Substitutions in a nanobody designed against an archaeal ParE toxin

Target, the ParE toxin of a type II parDE toxin-antitoxin system: MFALQLSRTAQRALDKLPPNIARKIFTHLEELKRDPYRPRPLVDIAPVAGSENMYRLRVGKLRVEYEVDEKINIIKLLKIFSKKRKSDYR

Starting nanobody: QVQLVESGGGSVQPGGSLRLSCVVSGYTDSSYEMGWFRQVPGKGLEWVSGIWVGYGYTYYADSVKGRFTISQDNAKNTVYLQMNSLKPEDTAMYYCAAFPIGPGGEFGPIYWGKGTQVTVSS

Modelled complex:
């Protein structure tokens, strides 16, 4: 089980979300904390290309990028953002 | 300066209850995660429970889910851990920790309390 630490950038993004969307993200994060490496229901994750320890969690239109600090069992949430359009997705 | 002070530890018989408190001073952000960790001598720290203070969401390790309840009192800058149905395996030093957004960077330091002892024995 891991604790969560948000970056300043991630915190600001989370504070801008509607309460029901923020609650949905926290539901996914609760499951992520049990095992941040294994894809499963509520944990739609993939490694970020070119990164050693960075992953991206998908929650609907939102993406949460995170790293895992195994030394202290902490998931560091780097940023939370939405997909702008399909052309940006490619 | 951020300071965390735990209290409420003690000795109880199996099946008993204790309520731990963690008072936070010197922190000004509106939301942050706080958590409880425990350590048995000769073992590493084990995460027990967490709460997202600004949002009120709570999280528990499987070993305590259903027995422990974390809560907050924003008016007192205090986080509580209500521990029910205590087992000898819950015997440990309990620490609170705060994960604030730190000054001057994307991640702040992690702040730790000094700990409070919980002993469950017949």
């Amino acid at each position: 089980m891991f604790a969560l630490q948000l970056s300043r950038t991630a915190q600001r993004a989370l504070d801008k979300l509607p309460p029901n969307i923020a609650r949905k993200i926290f539901t996914h994060l609760e499951e992520l904390k049990r095992d941040p490496y294994r894809p499963r229901p509520l944990v739609d994750i993939a490694p970020v290309a070119g990164s050693e320890n960075m992953y991206r969690l998908r929650v609907g239109k939102l993406r949460v990028e995170y790293e895992v600090d195994e030394k202290i069992n902490i998931i560091k949430l780097l940023k939370i953002f939405s997909k702008k359009r399909k052309s940006d997705y490619r | 300066q951020v300071q965390l002070v735990e209290s409420g530890g003690g000795s109880v018989q199996p099946g008993g209850s204790l309520r731990l408190s963690c008072v936070v001073s010197g922190y000004t952000d509106s939301s942050y995660e706080m958590g409880w960790f425990r350590q048995v001598p000769g073992k590493g720290l084990e995460w027990v429970s967490g709460i997202w203070v600004g949002y009120g969401y709570t999280y528990y390790a499987d070993s305590v889910k259903g027995r422990f309840t974390i809560s907050q009192d924003n008016a007192k800058n205090t986080v509580y851990l209500q521990m029910n149905s205590l087992k000898p395996e819950d015997t440990a030093m309990y620490y609170c920790a705060a994960f604030p957004i730190g000054p001057g960077g994307e991640f702040g330091p992690i702040y730790w309390g000094k700990g409070t002892q919980v002993t469950v024995s017949s």

The site includes strands carrying target A3 to L6 and I74 to L78, and helices presenting target R8, Q11, D15, F26, E30 and K33. Nanobody CDR3 lies mainly along the strands, while CDR1 and CDR2 largely face the helices. Numbering is sequential along each chain, not by an antibody scheme. All structures and binding outcomes here are computed, not measured. Each step modifies the parent sequence, the best design up to that point.

Step 1. P100G replaces a CDR3 proline that only grazes target Q5. The variant is predicted to bind far worse, and the parent sequence stays. No reliable pose emerges. With so little direct contact, the proline probably serves to hold the loop in shape, which flexible glycine cannot do.

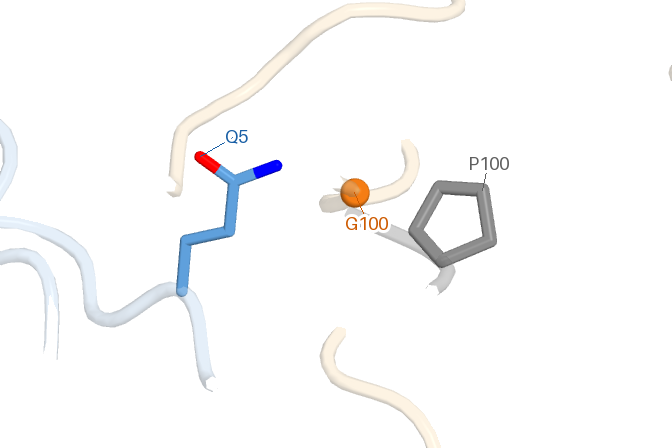
P100G near target Q5, with the variant laid onto the earlier pose (old side chain gray, new orange, target residues blue). Dashes in these pictures mark polar contacts in a single prediction; a bond that most other predictions lack is treated as absent in the text.

Step 2. I101Y/F107W changes two CDR3 residues: I101 touches target R8 and Q11, and F107 nestles among target Q5 to S7 and K76 to L78. This binder is a weaker predicted hit than the parent sequence and is dropped. Its placement is uncertain. Either larger ring could crowd the interface, but their effects cannot be separated.

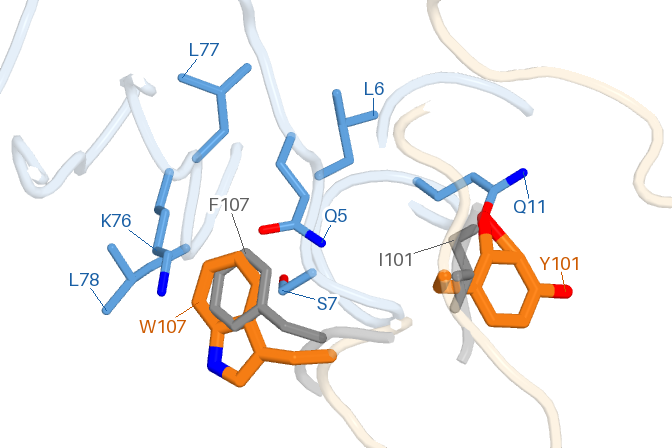
I101Y/F107W with target Q5 to S7, Q11 and K76 to L78.

Step 3. S31T/I101A alters CDR1 S31, which hydrogen-bonds to target Q11, and I101, which touches target R8 and Q11. When both are applied, predicted binding strengthens, and both are carried forward. T31 hydrogen-bonds to target D15 and, through its backbone, to Q11, while A101 retains contact with R8. Binder D29 also gains a bond to Q11. A smaller residue at 101 may let CDR1 settle against the helix, although neither substitution is tested alone.

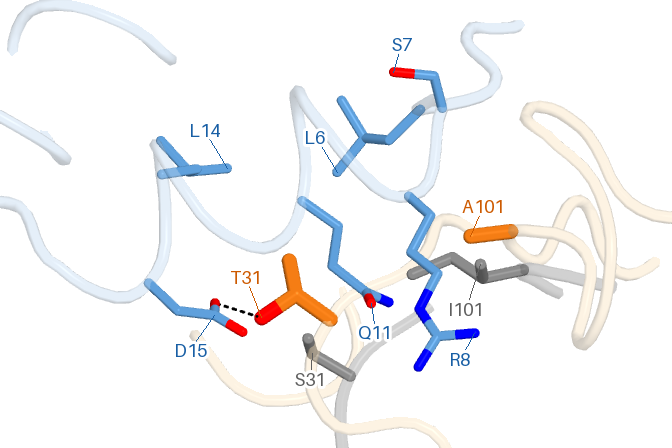
S31T/I101A with target R8, Q11, L14 and D15.

Step 4. Y55I replaces a CDR2 tyrosine that touches target L14, A22 and F26 and hydrogen-bonds to the L14 backbone. The modelled association seems to hold, and the parent sequence is kept. I55 touches only F26, which suggests that the tyrosine's wider reach adds little.

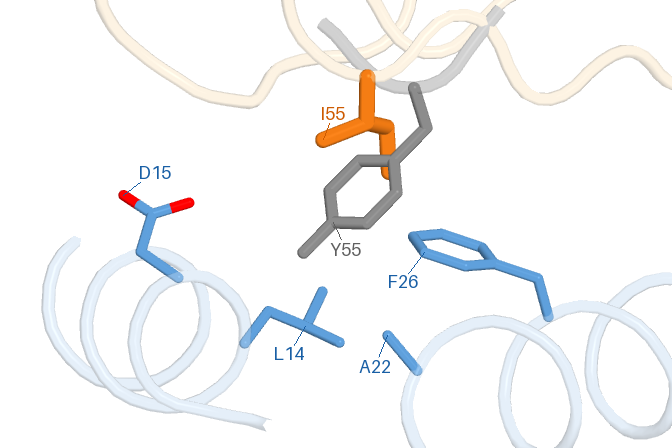
Y55I with target L14, D15, A22 and F26.

Step 5. F99L changes a CDR3 residue resting against target A3, Q5 and I74. On this prediction, binding becomes stronger, and F99L joins the parent sequence. Leucine keeps the same partners, while binder E33 gains contact with target A3, and binder W47 with F2 and A3. The smaller hydrophobic side chain may let its neighbors approach the target strand more closely.

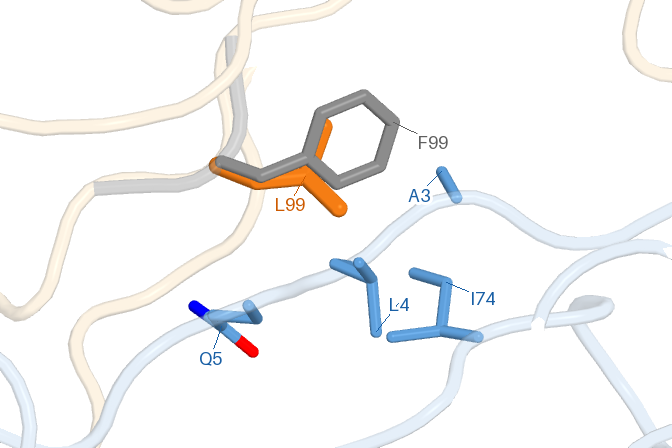
F99L with target A3, L4, Q5 and I74.

Step 6. Y59W replaces a CDR2 tyrosine that lies against target F26 and E30 and hydrogen-bonds to the F26 backbone. The computed outcome is negative for binding, so Y59 stays. Tryptophan additionally reaches target L4 and K33 but lacks that bond, and binder D29 loses its links to target R8 and Q11. The larger ring may shift the nanobody at the expense of CDR1.

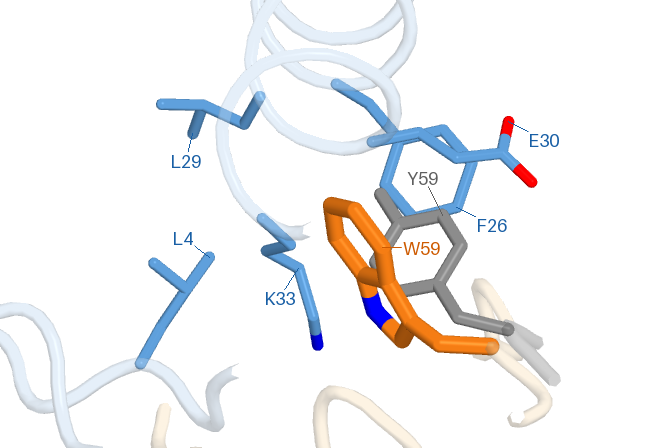
Y59W with target L4, F26, E30 and K33.

Step 7. Y59F removes the hydroxyl from the same tyrosine beside target F26 and E30. The variant is predicted to bind about as well and is not adopted. Phenylalanine keeps both contacts without the hydrogen bond, so bulk is the likelier explanation for the tryptophan result.

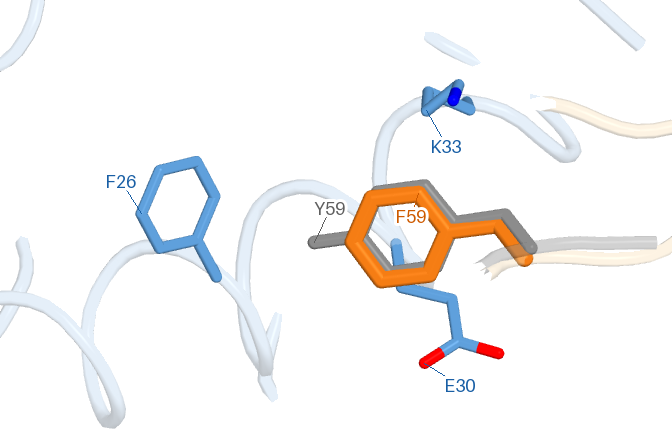
Y59F with target F26, E30 and K33.

Step 8. E33Y replaces a CDR1 glutamate that touches target A3, hydrogen-bonds to the L4 backbone and forms a salt bridge with target K33. This binder is a far weaker predicted hit and is discarded. Tyrosine touches A3 and L4 and hydrogen-bonds to K33, but the charge pairing and backbone bond disappear. Binder D29, S30 and T31 also lose hydrogen bonds to target Q11 or D15. The glutamate probably anchors CDR1 in a way the bulky, neutral ring cannot.

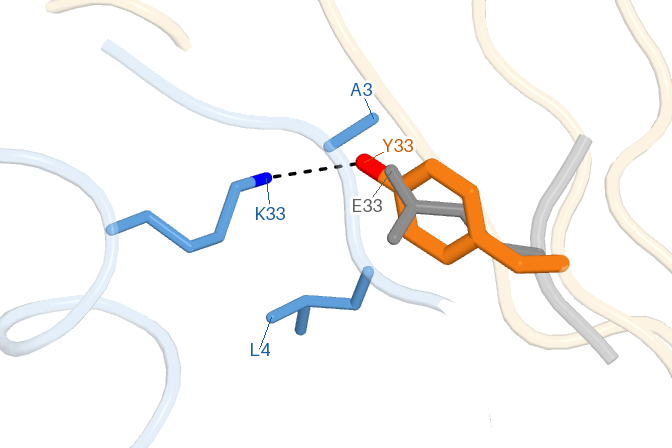
E33Y with target A3, L4 and K33.

Step 9. Y55F removes the hydroxyl from Y55, which touches target A22 and F26 and hydrogen-bonds to the L14 backbone. Predicted binding persists essentially unchanged, and the parent sequence remains. F55 lies against L14, A22 and F26. As with isoleucine, hydrophobic contact appears sufficient here.

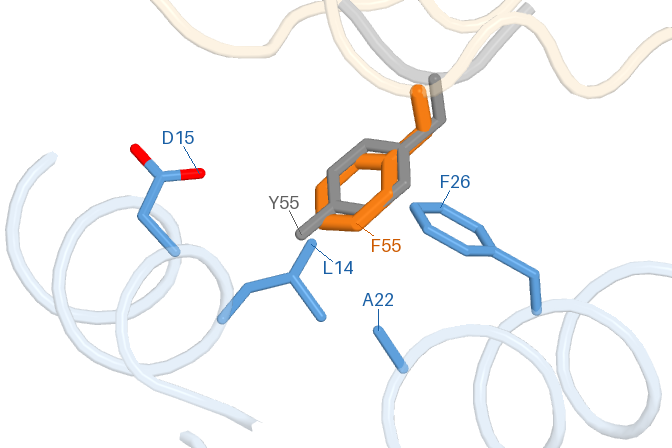
Y55F with target L14, D15, A22 and F26.

Step 10. W52M changes the CDR2 residue covering a hydrophobic patch of target L4, L6 and F26. The modelled association seems to improve, and W52M is carried forward. Methionine keeps L4 and F26 but not L6. Binder Y55 gains a hydrogen bond to target D15, while binder Y59 loses its bond to F26. A flexible side chain may fit the patch more easily than the rigid indole, though the contacts alone do not explain the gain.

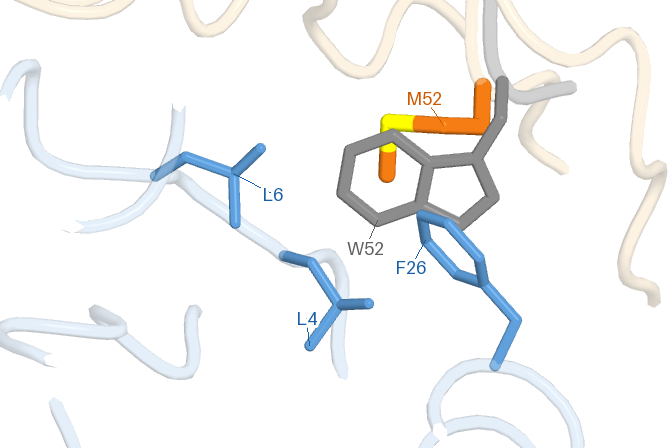
W52M with target L4, L6 and F26.

Step 11. A101L enlarges the CDR3 alanine that touches target R8. On this prediction, binding becomes much weaker, so alanine is retained. Leucine contacts target L6, S7, R8 and Q11, but binder D29 and T31 lose their hydrogen bonds to Q11. Bulk at 101 likely intrudes where CDR1 meets the helix, consistent with step 3.

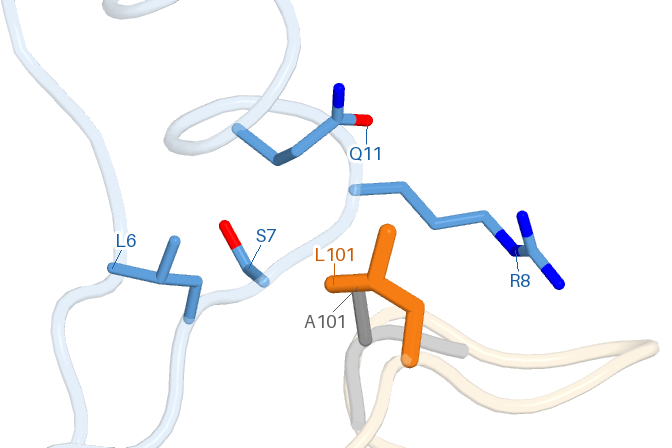
A101L with target L6, S7, R8 and Q11.

Step 12. L99R/F107L alters L99, which touches target Q5 and I74, and F107, which sits among target Q5 to S7 and K76 to L78. The computed outcome is strongly negative for binding, and neither substitution is kept. The complex has no dependable pose. Arginine may bury a charge near I74, or leucine may underfill the phenylalanine's space, and either could be responsible.

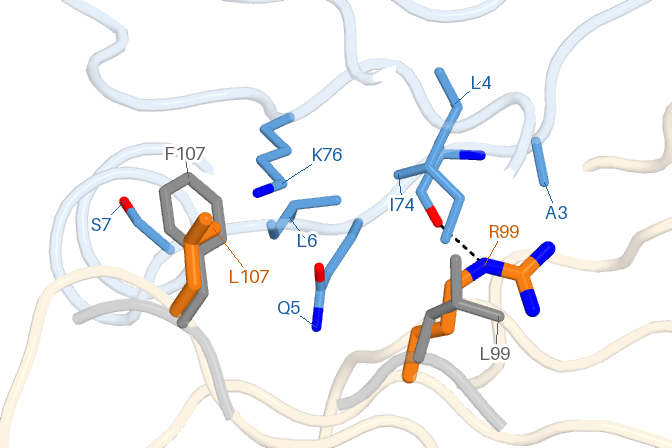
L99R/F107L with target A3 to S7, I74 and K76.

Step 13. G105K adds a charged side chain to a CDR3 glycine that brushes target S7, R8 and T9. The variant is predicted to bind about as well and is set aside. K105 approaches the like charge of target K79, while binder G102 gains a bond between its backbone and that of R8. The position is probably exposed enough to tolerate the repulsion.

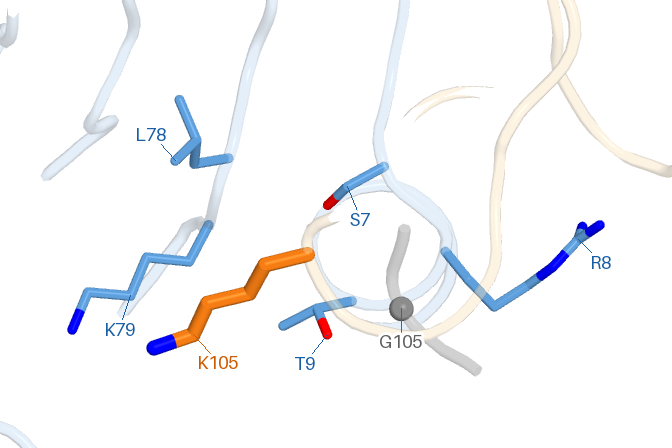
G105K with target S7, R8, T9 and K79.

Step 14. D29F/A101S changes CDR1 D29, which forms a salt bridge with target R8 and a hydrogen bond with Q11, and A101, which touches R8. This binder is a weaker predicted hit, leaving the parent sequence in place. F29 makes no lasting target contact. S101 touches S7 and R8 and hydrogen-bonds to Q11, while binder T31 loses its Q11 bond. Removing the aspartate is a plausible cause, but serine may also compete with CDR1 for Q11.

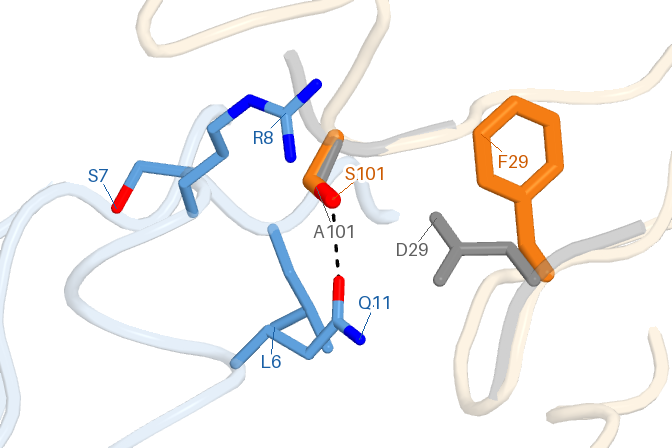
D29F/A101S with target L6, S7, R8 and Q11.

Step 15. Y57F removes the hydroxyl from a CDR2 tyrosine lying against target R23 and F26. Binding is expected to remain much the same, and Y57 stays. Phenylalanine preserves both contacts, suggesting that the ring does the work.

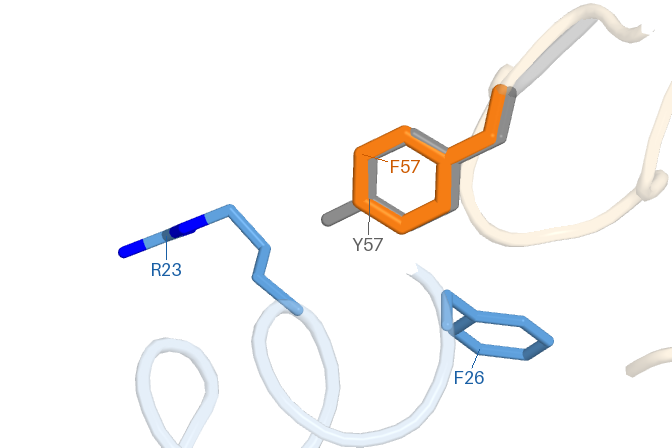
Y57F with target R23 and F26.

Step 16. P109I replaces a CDR3 proline in marginal contact with target Q5. The modelled association seems to hold, and the parent sequence is unchanged. I109 has no consistent target partner, although binder I110 now reaches Q5. Unlike P100, this proline appears not to be needed for the loop's shape.

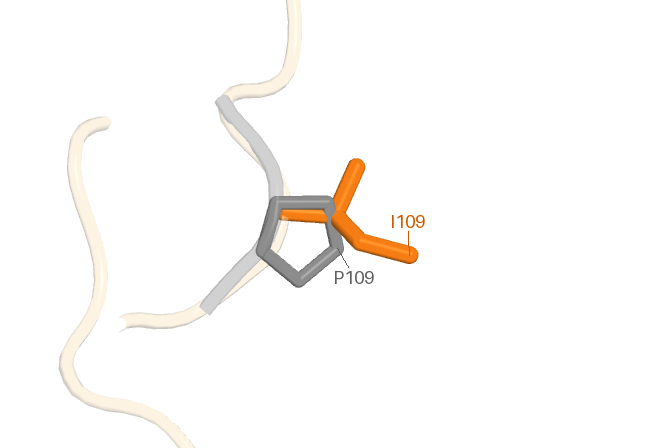
P109I, with no target residue close enough to be drawn.

Step 17. G105Y places a ring at the glycine that skims target S7, R8 and T9. On this prediction, binding is no different, and the substitution is not adopted. Y105 lies against target T9 and K79. As with lysine, the position seems to accept a large side chain without benefiting from it.

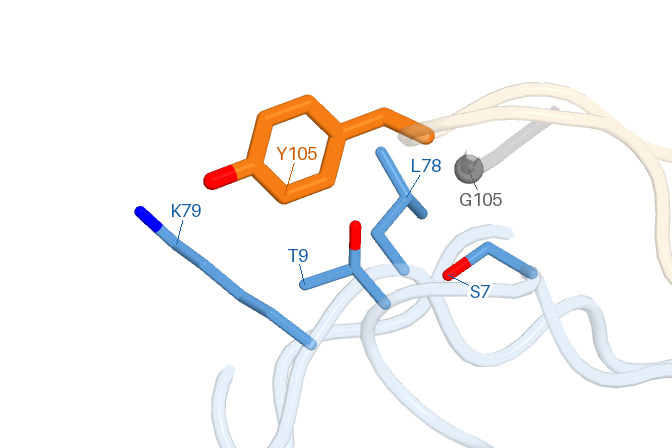
G105Y with target S7, T9, L78 and K79, the old binder laid onto the new pose.

The best design overall is that of step 10, carrying S31T/W52M/F99L/I101A. It is predicted to bind far better than the starting nanobody, and its interface is modelled with confidence.

Final nanobody: QVQLVESGGGSVQPGGSLRLSCVVSGYTDSTYEMGWFRQVPGKGLEWVSGIMVGYGYTYYADSVKGRFTISQDNAKNTVYLQMNSLKPEDTAMYYCAALPAGPGGEFGPIYWGKGTQVTVSS

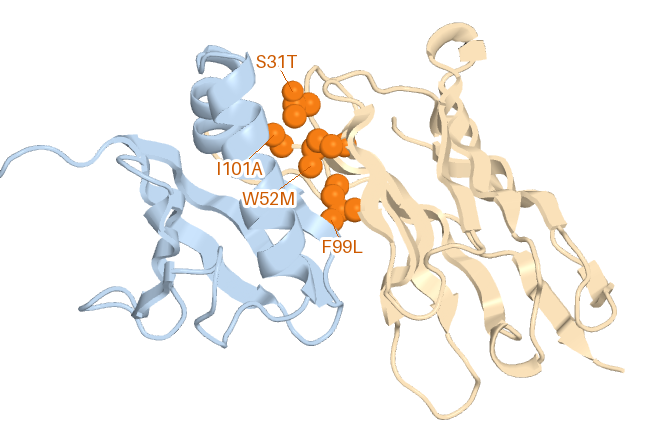
The final complex, with the target pale blue, the binder pale orange and side chains that differ from the start as orange spheres.

Against this target, the predictions favor a polar CDR1 beside hydrophobic side chains of moderate size. Binder E33 supplies an acidic partner for target K33 and a bond to the L4 backbone. D29 and T31 engage target R8, Q11 and D15, although neither is varied alone. Methionine is preferred to tryptophan at 52, over target L4 and F26, and leucine to phenylalanine at 99, beside target Q5 and I74. CDR3 appears to need proline at 100 and a small residue such as alanine at 101. F107 spans the target strands and is best retained, though it is replaced only in paired substitutions.

Position 55 accepts several hydrophobic side chains, 57 and 59 do not need their hydroxyls, and 105 and 109 tolerate change without predicted gain. The predictions disfavor glycine at 100, tyrosine at 33, tryptophan at 59 and leucine at 101. The last three each touch more of the target locally while disrupting CDR1 bonds to the helix that carries Q11.